User: What surface does this minibinder cover on its target, a bacterial SMI1 / KNR4 family protein?

Target: MELTKAEIKLLRKAYSVMADTHRKYHPESEKDISEFENKFEPIPSEYRYLLKEFGGCHFVDPWIFTLEELGCEYPAFIANCTDDEENNISNNTVFPIGGLGDGSLVCILKETDKIVVLPHDVYVTSVDDLEIIAESFKELVFALAEQGIELDNQIK

Starting binder: ERMRFDDYDDMERYFRRIDPDAEFYQYPPPLYYVRVYDPRSGEYYMYAFLETRDGRFILINEYRARRR

Predicted structure:
């Protein structure tokens, strides 16, 4: 993820203001990130950047998993994957990055880099049927950051 | 302005009037969720709240639930 200085400042502001009202967020260590990737698969580069430089993101809904949360959610996602002929929802097609309050996963669609919602208890047969909520991981992160800052202004 | 409640009991009372079976999900702070059935639309809705340090609840998102 390539960020301008202004974009980095915006993200730093979002993490700073939300820390006063939220759990403290921590950049993840390269060691811990690498351990996950060696065990499972490479984390998509934009999400890897966020984890490394900022950590997870629990500003608003949807939330983006910390590395610890991903370490639990990714194996659960894999355990529920199917390879049948009519269902292409798997770690080959999506990467889980976060969640919604209804139990849905928020995923990066590997082919297009768009952000999609994978319903937890609703059978979905194709990635083509998934709801798109952002055009990229960067777009999602900045939407969440802006919403978090706006929320903080309304609270304080 | 955003929907707000002074405490959990006010929030619960409000949503129980809409749906007596509303489900309240305590996610690790500061996020808190309410799942509500709206009989007029026939749909379930999720209400995501931020719980402030002084115990208030501020609505941060509202969307149709994708899960029943």
């Amino acid at each position: 993820m390539e960020l301008t200085k202004a974009e980095i400042k915006l993200l730093r502001k979002a993490y700073s203001v939300m820390a006063d009202t939220h759990r403290k967020y921590h950049p993840e260590s390269e060691k811990d990130i690498s351990e996950f990737e060696n065990k499972f698969e490479p984390i998509p580069s934009e999400y890897r950047y966020l984890l490394k430089e900022f950590g997870g993101c629990h500003f608003v809904d949807p939330w983006i998993f910390t590395l610890e949360e991903l370490g639990c959610e990714y194996p659960a996602f894999i355990a529920n994957c199917t390879d049948d002929e009519e269902n292409n929802i798997s770690n080959n097609t999506v990467f889980p990055i976060g969640g919604l309050g209804d139990g849905s996963l928020v995923c990066i669609l590997k082919e297009t880099d768009k952000i999609v919602v994978l319903p937890h208890d609703v059978y979905v047969t194709s990635v083509d049927d998934l709801e798109i909520i952002a055009e990229s991981f960067k777009e999602l992160v900045f939407a969440l950051a802006e919403q978090g800052i706006e929320l903080d202004n309304q609270i304080k | 302005e955003r929907m707000r409640f002074d405490d959990y009991d006010d929030m619960e009372r409000y949503f129980r009037r809409i749906d007596p079976d509303a489900e309240f999900y305590q996610y690790p702070p500061p996020l808190y969720y309410v799942r509500v059935y709206d009989p007029r639309s026939g749909e379930y809705y999720m209400y995501a709240f931020l719980e402030t340090r002084d115990g208030r609840f501020i609505l941060i998102n509202e969307y149709r639930a994708r899960r029943r």

Model: The binder's sheet lies across target loops containing D61, W63, G101 and D102, and reaches a helix bearing L151 and I155. All structures and outcomes here come from computation, not experiment.

User: What comes of changing the binder's R to K at position 2, A to K at 48 and R to L at 67?

Model: The trial is predicted to be harmful, and no reliable pose emerges. Lysine may be too large where A48 sits against the target's D61, but both replaced arginines also made contacts. The starting design remains the template.

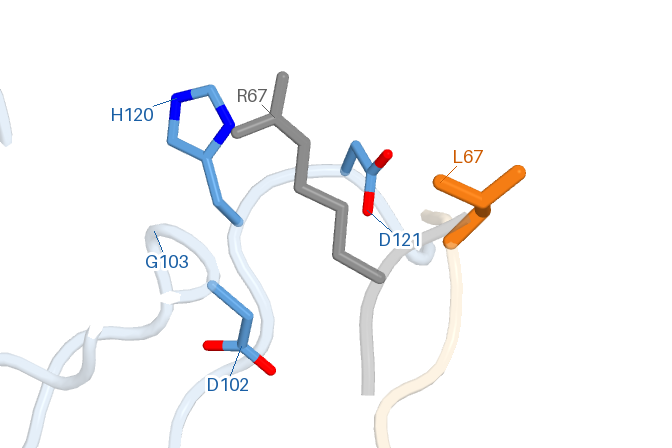
R to L at position 67, overlaid on the earlier pose near target D102 and D121, with the old side chain gray, the new orange and target residues blue. Here and below, any dashes link polar atoms that lie close in one sampled model; the text goes by what most predictions agree on, which may be fewer bonds.

User: How about L to K at position 31 and L to F at 50?

Model: Predicted affinity increases, and both changes enter the template. On the third strand, L50 touched the target's L151, while F50 also reaches M18 and I155, plausibly filling a hydrophobic patch better. K31 only grazes the target's W63, where leucine packed.

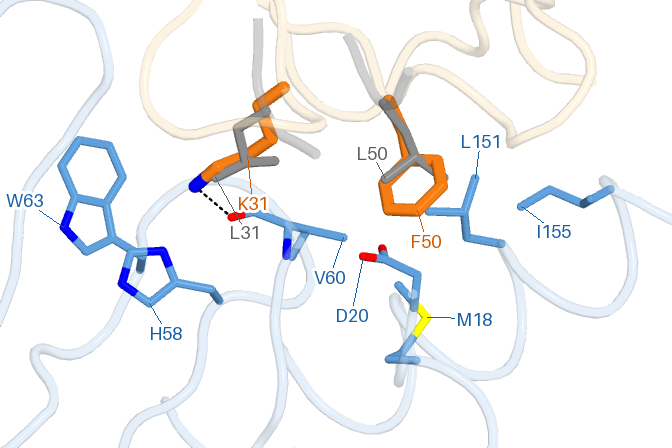
L to F at position 50 and L to K at 31, with target M18, W63, L151 and I155.

User: And R to T at position 4 with P to F at 28?

Model: The modelled interaction gets stronger, so both are kept. On the first strand, proline scarcely met the target, whereas F28 packs against its H58 and W63 rings. That may outweigh losing R4's hydrogen bond to the target's Q154.

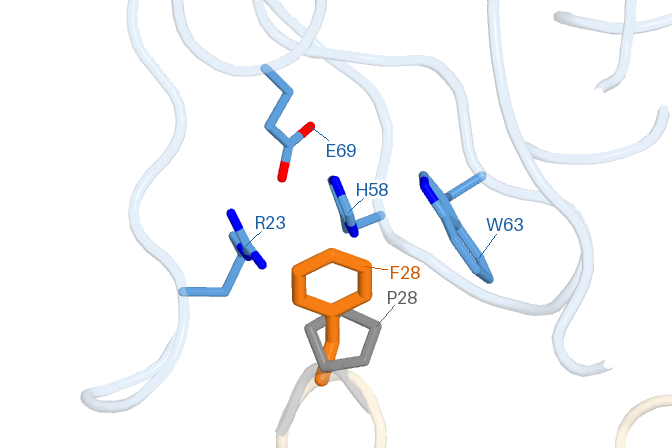
P to F at position 28, beside target H58 and W63.

User: What about F to L at position 28 and F to D at 50?

Model: This is far less likely to bind, by the model, and has no dependable pose. Both rings are lost. I suspect the cost of putting charged aspartate against the target's hydrophobic M18, L151 and I155, though the changes are not separated.

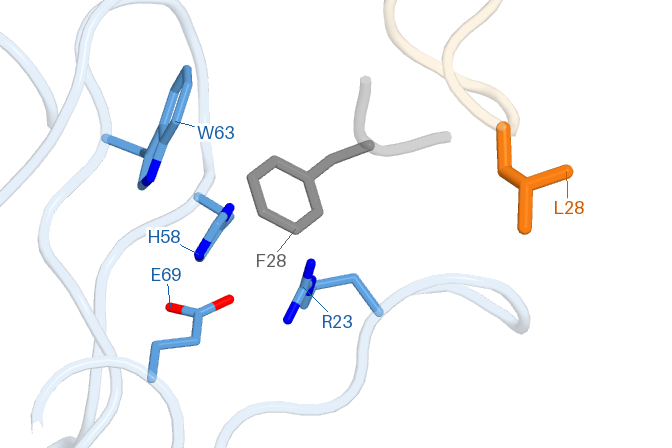
F to L at position 28, overlaid on the earlier pose near target H58 and W63.

User: Suppose we change Y to T at position 33, T to Y at 52 and R to H at 68?

Model: Predicted affinity decreases sharply, leaving the pose uncertain. Threonine is probably too short to replace Y33's hydrogen bond to the target's D61, and tyrosine may crowd the target's I155, where T52 packed. R68 contributed little contact.

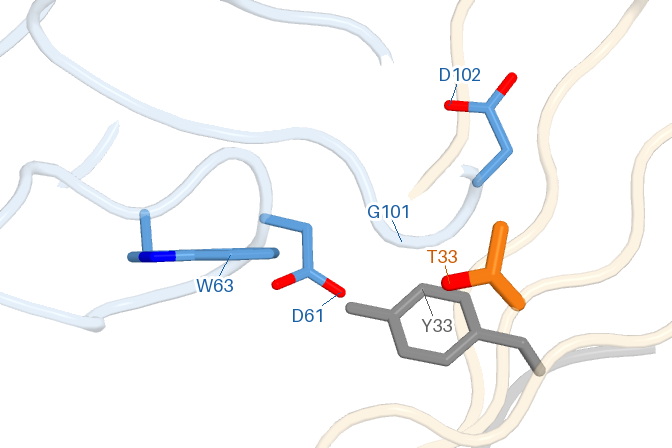
Y to T at position 33, with target D61, W63 and G101.

User: What does N to Y at position 61 do, with R to E at 68?

Model: The modelled interaction gets weaker. The binder's N61, on the fourth strand, hydrogen-bonded to the target's D61, backbone included. Tyrosine offers only packing there and on P62 and L100, and the binder's Y63 loses its hydrogen bonds too. E68 makes no lasting contact.

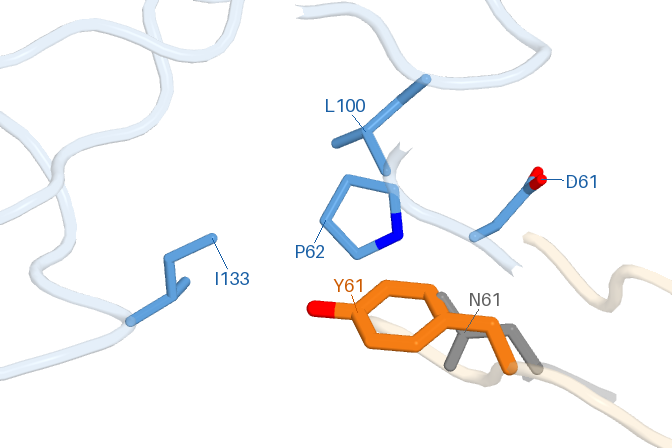
N to Y at position 61, near target D61, P62 and L100.

User: And Y to D at position 27 with F to M at 50?

Model: This variant is expected to be a weaker binder. D27 gives up tyrosine's packing on the target's W63, and M50 retains only L151 of its hydrophobic partners. Either loss of aromatic surface could be responsible.

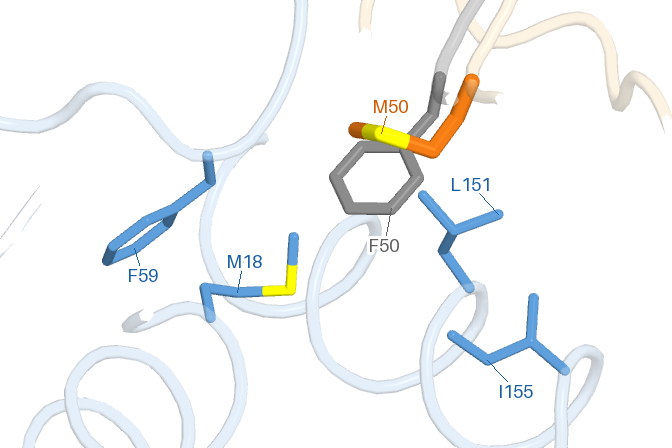
F to M at position 50, with target M18, L151 and I155.

User: How do M to L at position 46 and R to Q at 56 fare?

Model: Together they are predicted to be harmful. L46 keeps methionine's contact with the target's D102 and adds G101. Q56, however, loses arginine's hydrogen bond to the target's I155 backbone, a possible cause.

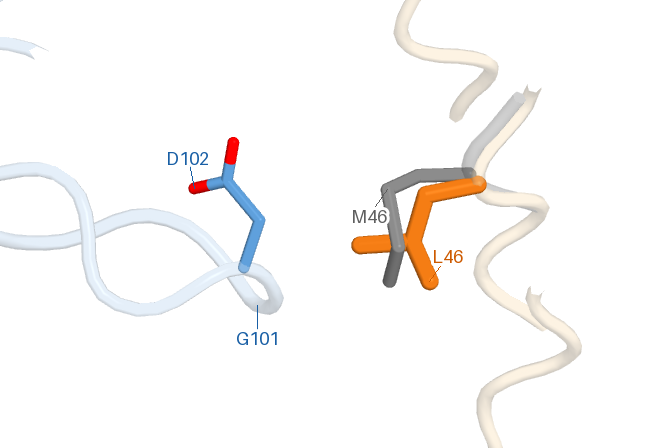
M to L at position 46, beside target G101 and D102.

User: What about M to E at position 3, K to Q at 31 and P to R at 39?

Model: The modelled interaction gets much weaker, with no trustworthy pose. Only K31 had a steady contact, a hydrogen bond to the target's V60 backbone. The two loop changes might instead disturb the binder's own shape.

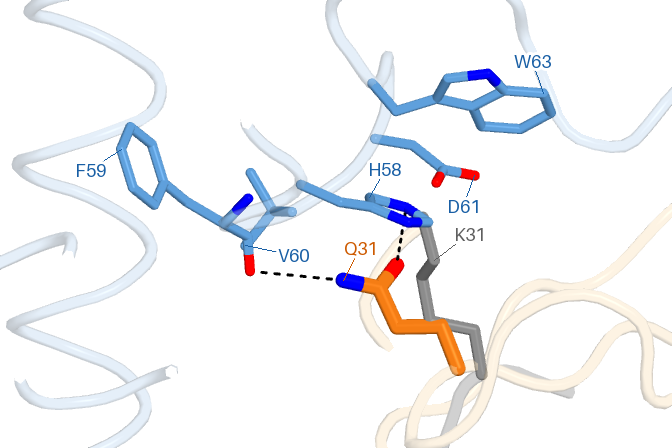
K to Q at position 31, near target H58, V60 and D61.

User: Then R to Y at position 2 and Y to H at 33?

Model: A far weaker binder is expected. Y2 hydrogen-bonds to the target's Q154 but loses arginine's salt bridge to E150. H33 keeps tyrosine's contacts with the target's D61 and G101, although some neighbouring packing shifts. The contacts do not fully explain so large a drop.

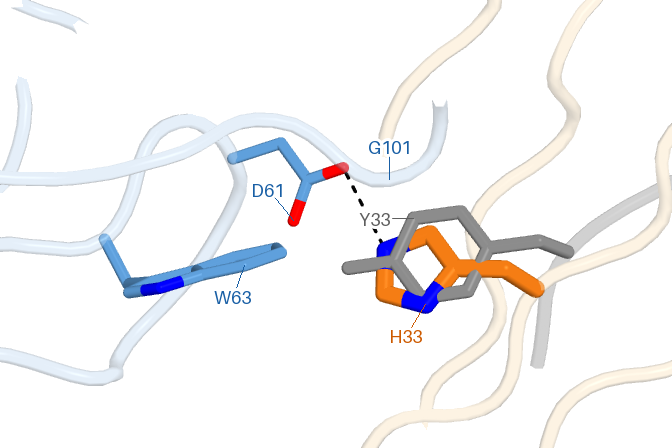
Y to H at position 33, with target D61, W63 and G101.

User: What happens with F to I at position 28 and R to Q at 67?

Model: The pair is predicted to be harmless, with no clear gain, so the template stays. I28 merely brushes the target's H58 and W63, suggesting that the ring is dispensable here. Q67 packs against the target's D121 as arginine did.

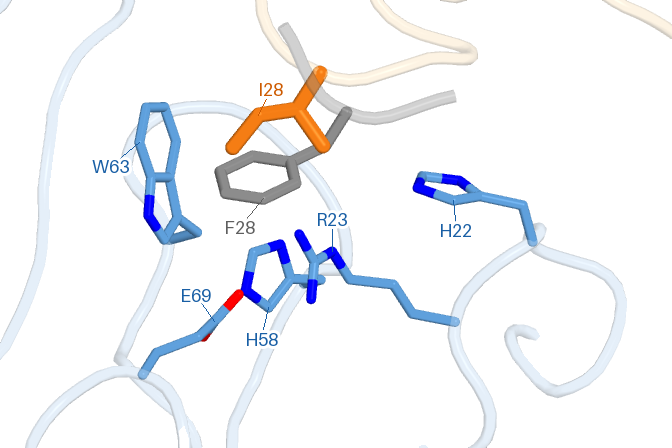
F to I at position 28, near target H22, H58 and W63.

User: And Y to R at position 27, P to D at 30 and M to V at 46?

Model: This is more likely to bind, by the model, and becomes the template. R27 keeps tyrosine's contact with the target's W63 and adds G101, perhaps thanks to its reach. D30 meets the target's H22, where proline had no steady contact, while V46 largely withdraws from D102. Credit cannot be divided among them.

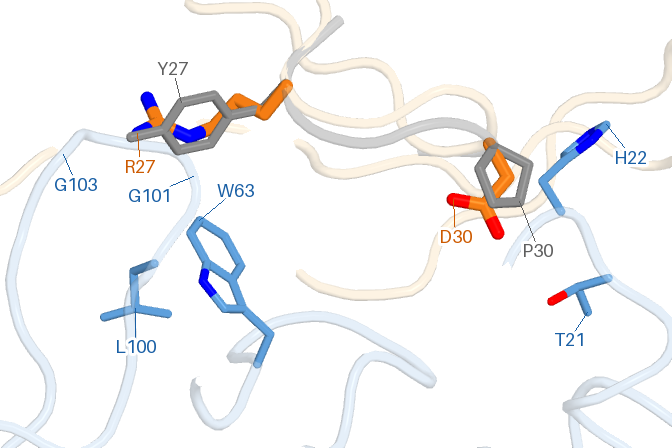
Y to R at position 27 and P to D at 30, with target H22, W63 and G101.

User: What about A to G at position 48 and R to K at 67?

Model: Predicted affinity decreases. Glycine removes the methyl group resting on the target's D61 and may loosen the strand. K67 keeps the charge but loses arginine's salt bridge to the target's D121.

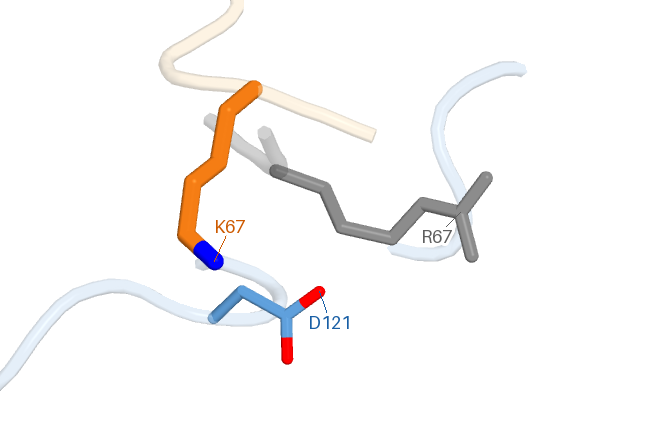
R to K at position 67 near target D121, with the old binder overlaid on the new pose.

User: Suppose we change R to Q at position 2, R to F at 56 and R to W at 66?

Model: The modelled interaction gets weaker. Q2 loses the salt bridge to the target's E150, and F56 the hydrogen bond to its I155 backbone. In the tail, W66 touches the target's V122 but gives up salt bridges to D102 and E131. These acidic patches seem to suit positive charge.

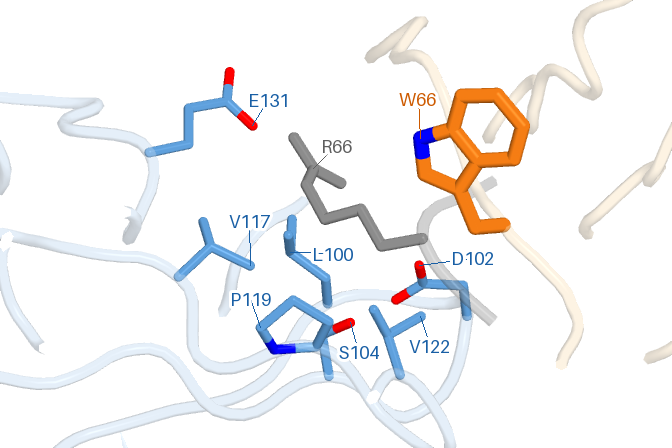
R to W at position 66, with target D102, V122 and E131.

User: How about F to Y at position 15, R to F at 35 and R to F at 67?

Model: The trial is predicted to be helpful, and all three join the template. On the second strand, F35 packs against the target's D102, where arginine had no steady contact. That may offset F67 losing the salt bridge to the target's D121. Position 15, in the helix, stays off the interface.

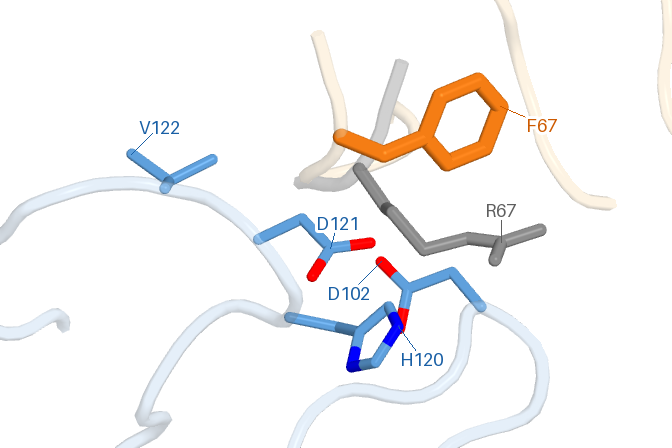
R to F at position 67, near target D102, H120, D121 and V122.

User: And R to H at position 56 with I to V at 58?

Model: Predicted affinity is about unchanged, and the template stays. V58 packs against the target's L151 as isoleucine did. H56 loses the hydrogen bond to the target's I155 backbone, so that bond alone may not explain the earlier declines.

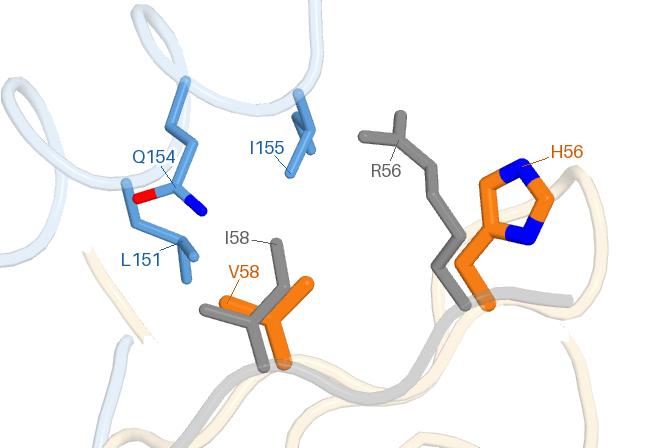
R to H at position 56 and I to V at 58, with target L151 and I155.

User: What about R to E at position 2, R to K at 64 and R to K at 66?

Model: Binding becomes less likely, by the model. E2 loses contact with the target's E150 and Q154, plausibly through charge repulsion. K66 keeps the salt bridge to the target's E131 but not to D102, which position 64 only skims with either residue.

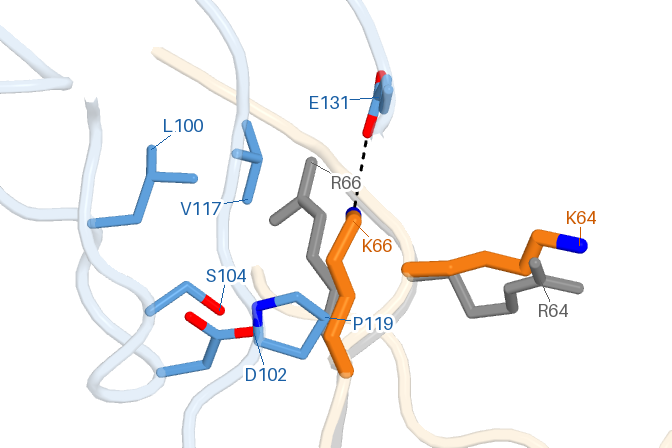
R to K at positions 64 and 66, with target D102, V117 and E131.

User: Which design comes out best overall?

Model: The template completed by Y15, F35 and F67. It has a confidently modelled interface and is expected to be a far stronger binder than the start.

Best design: ERMTFDDYDDMERYYRRIDPDAEFYQRFPDKYYVFVYDPRSGEYYVYAFFETRDGRFILINEYRARFR

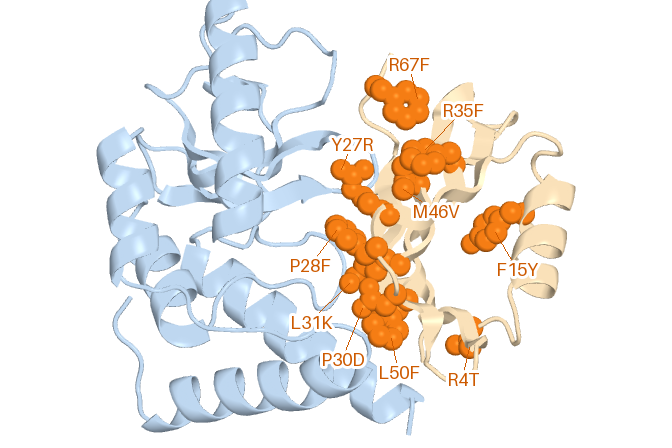
The final complex, with the target pale blue, the binder pale orange and side chains that differ from the start as orange spheres.

User: So what does this target want from a binder?

Model: The predictions favor an aromatic residue at binder position 50, against the target's M18, L151 and I155, with aliphatic support at 58 and 60. Around the target's D61, they favor hydrogen bonds from binder Y33, N61 and Y63, beside a small A48. Binder R27 and F28 cover the target's W63, K31 bonds to the nearby backbone, and F35 rests on D102. Arginine suits binder position 2, facing the target's E150, and 66, facing D102 and E131.

Positions 28, 56, 58 and 67 appear more forgiving. Since the changes came in groups, the cautions are inferences: avoid acidic residues at 2, 27 and 50, bulk at 48 and 61, and replacing Y33 or R66.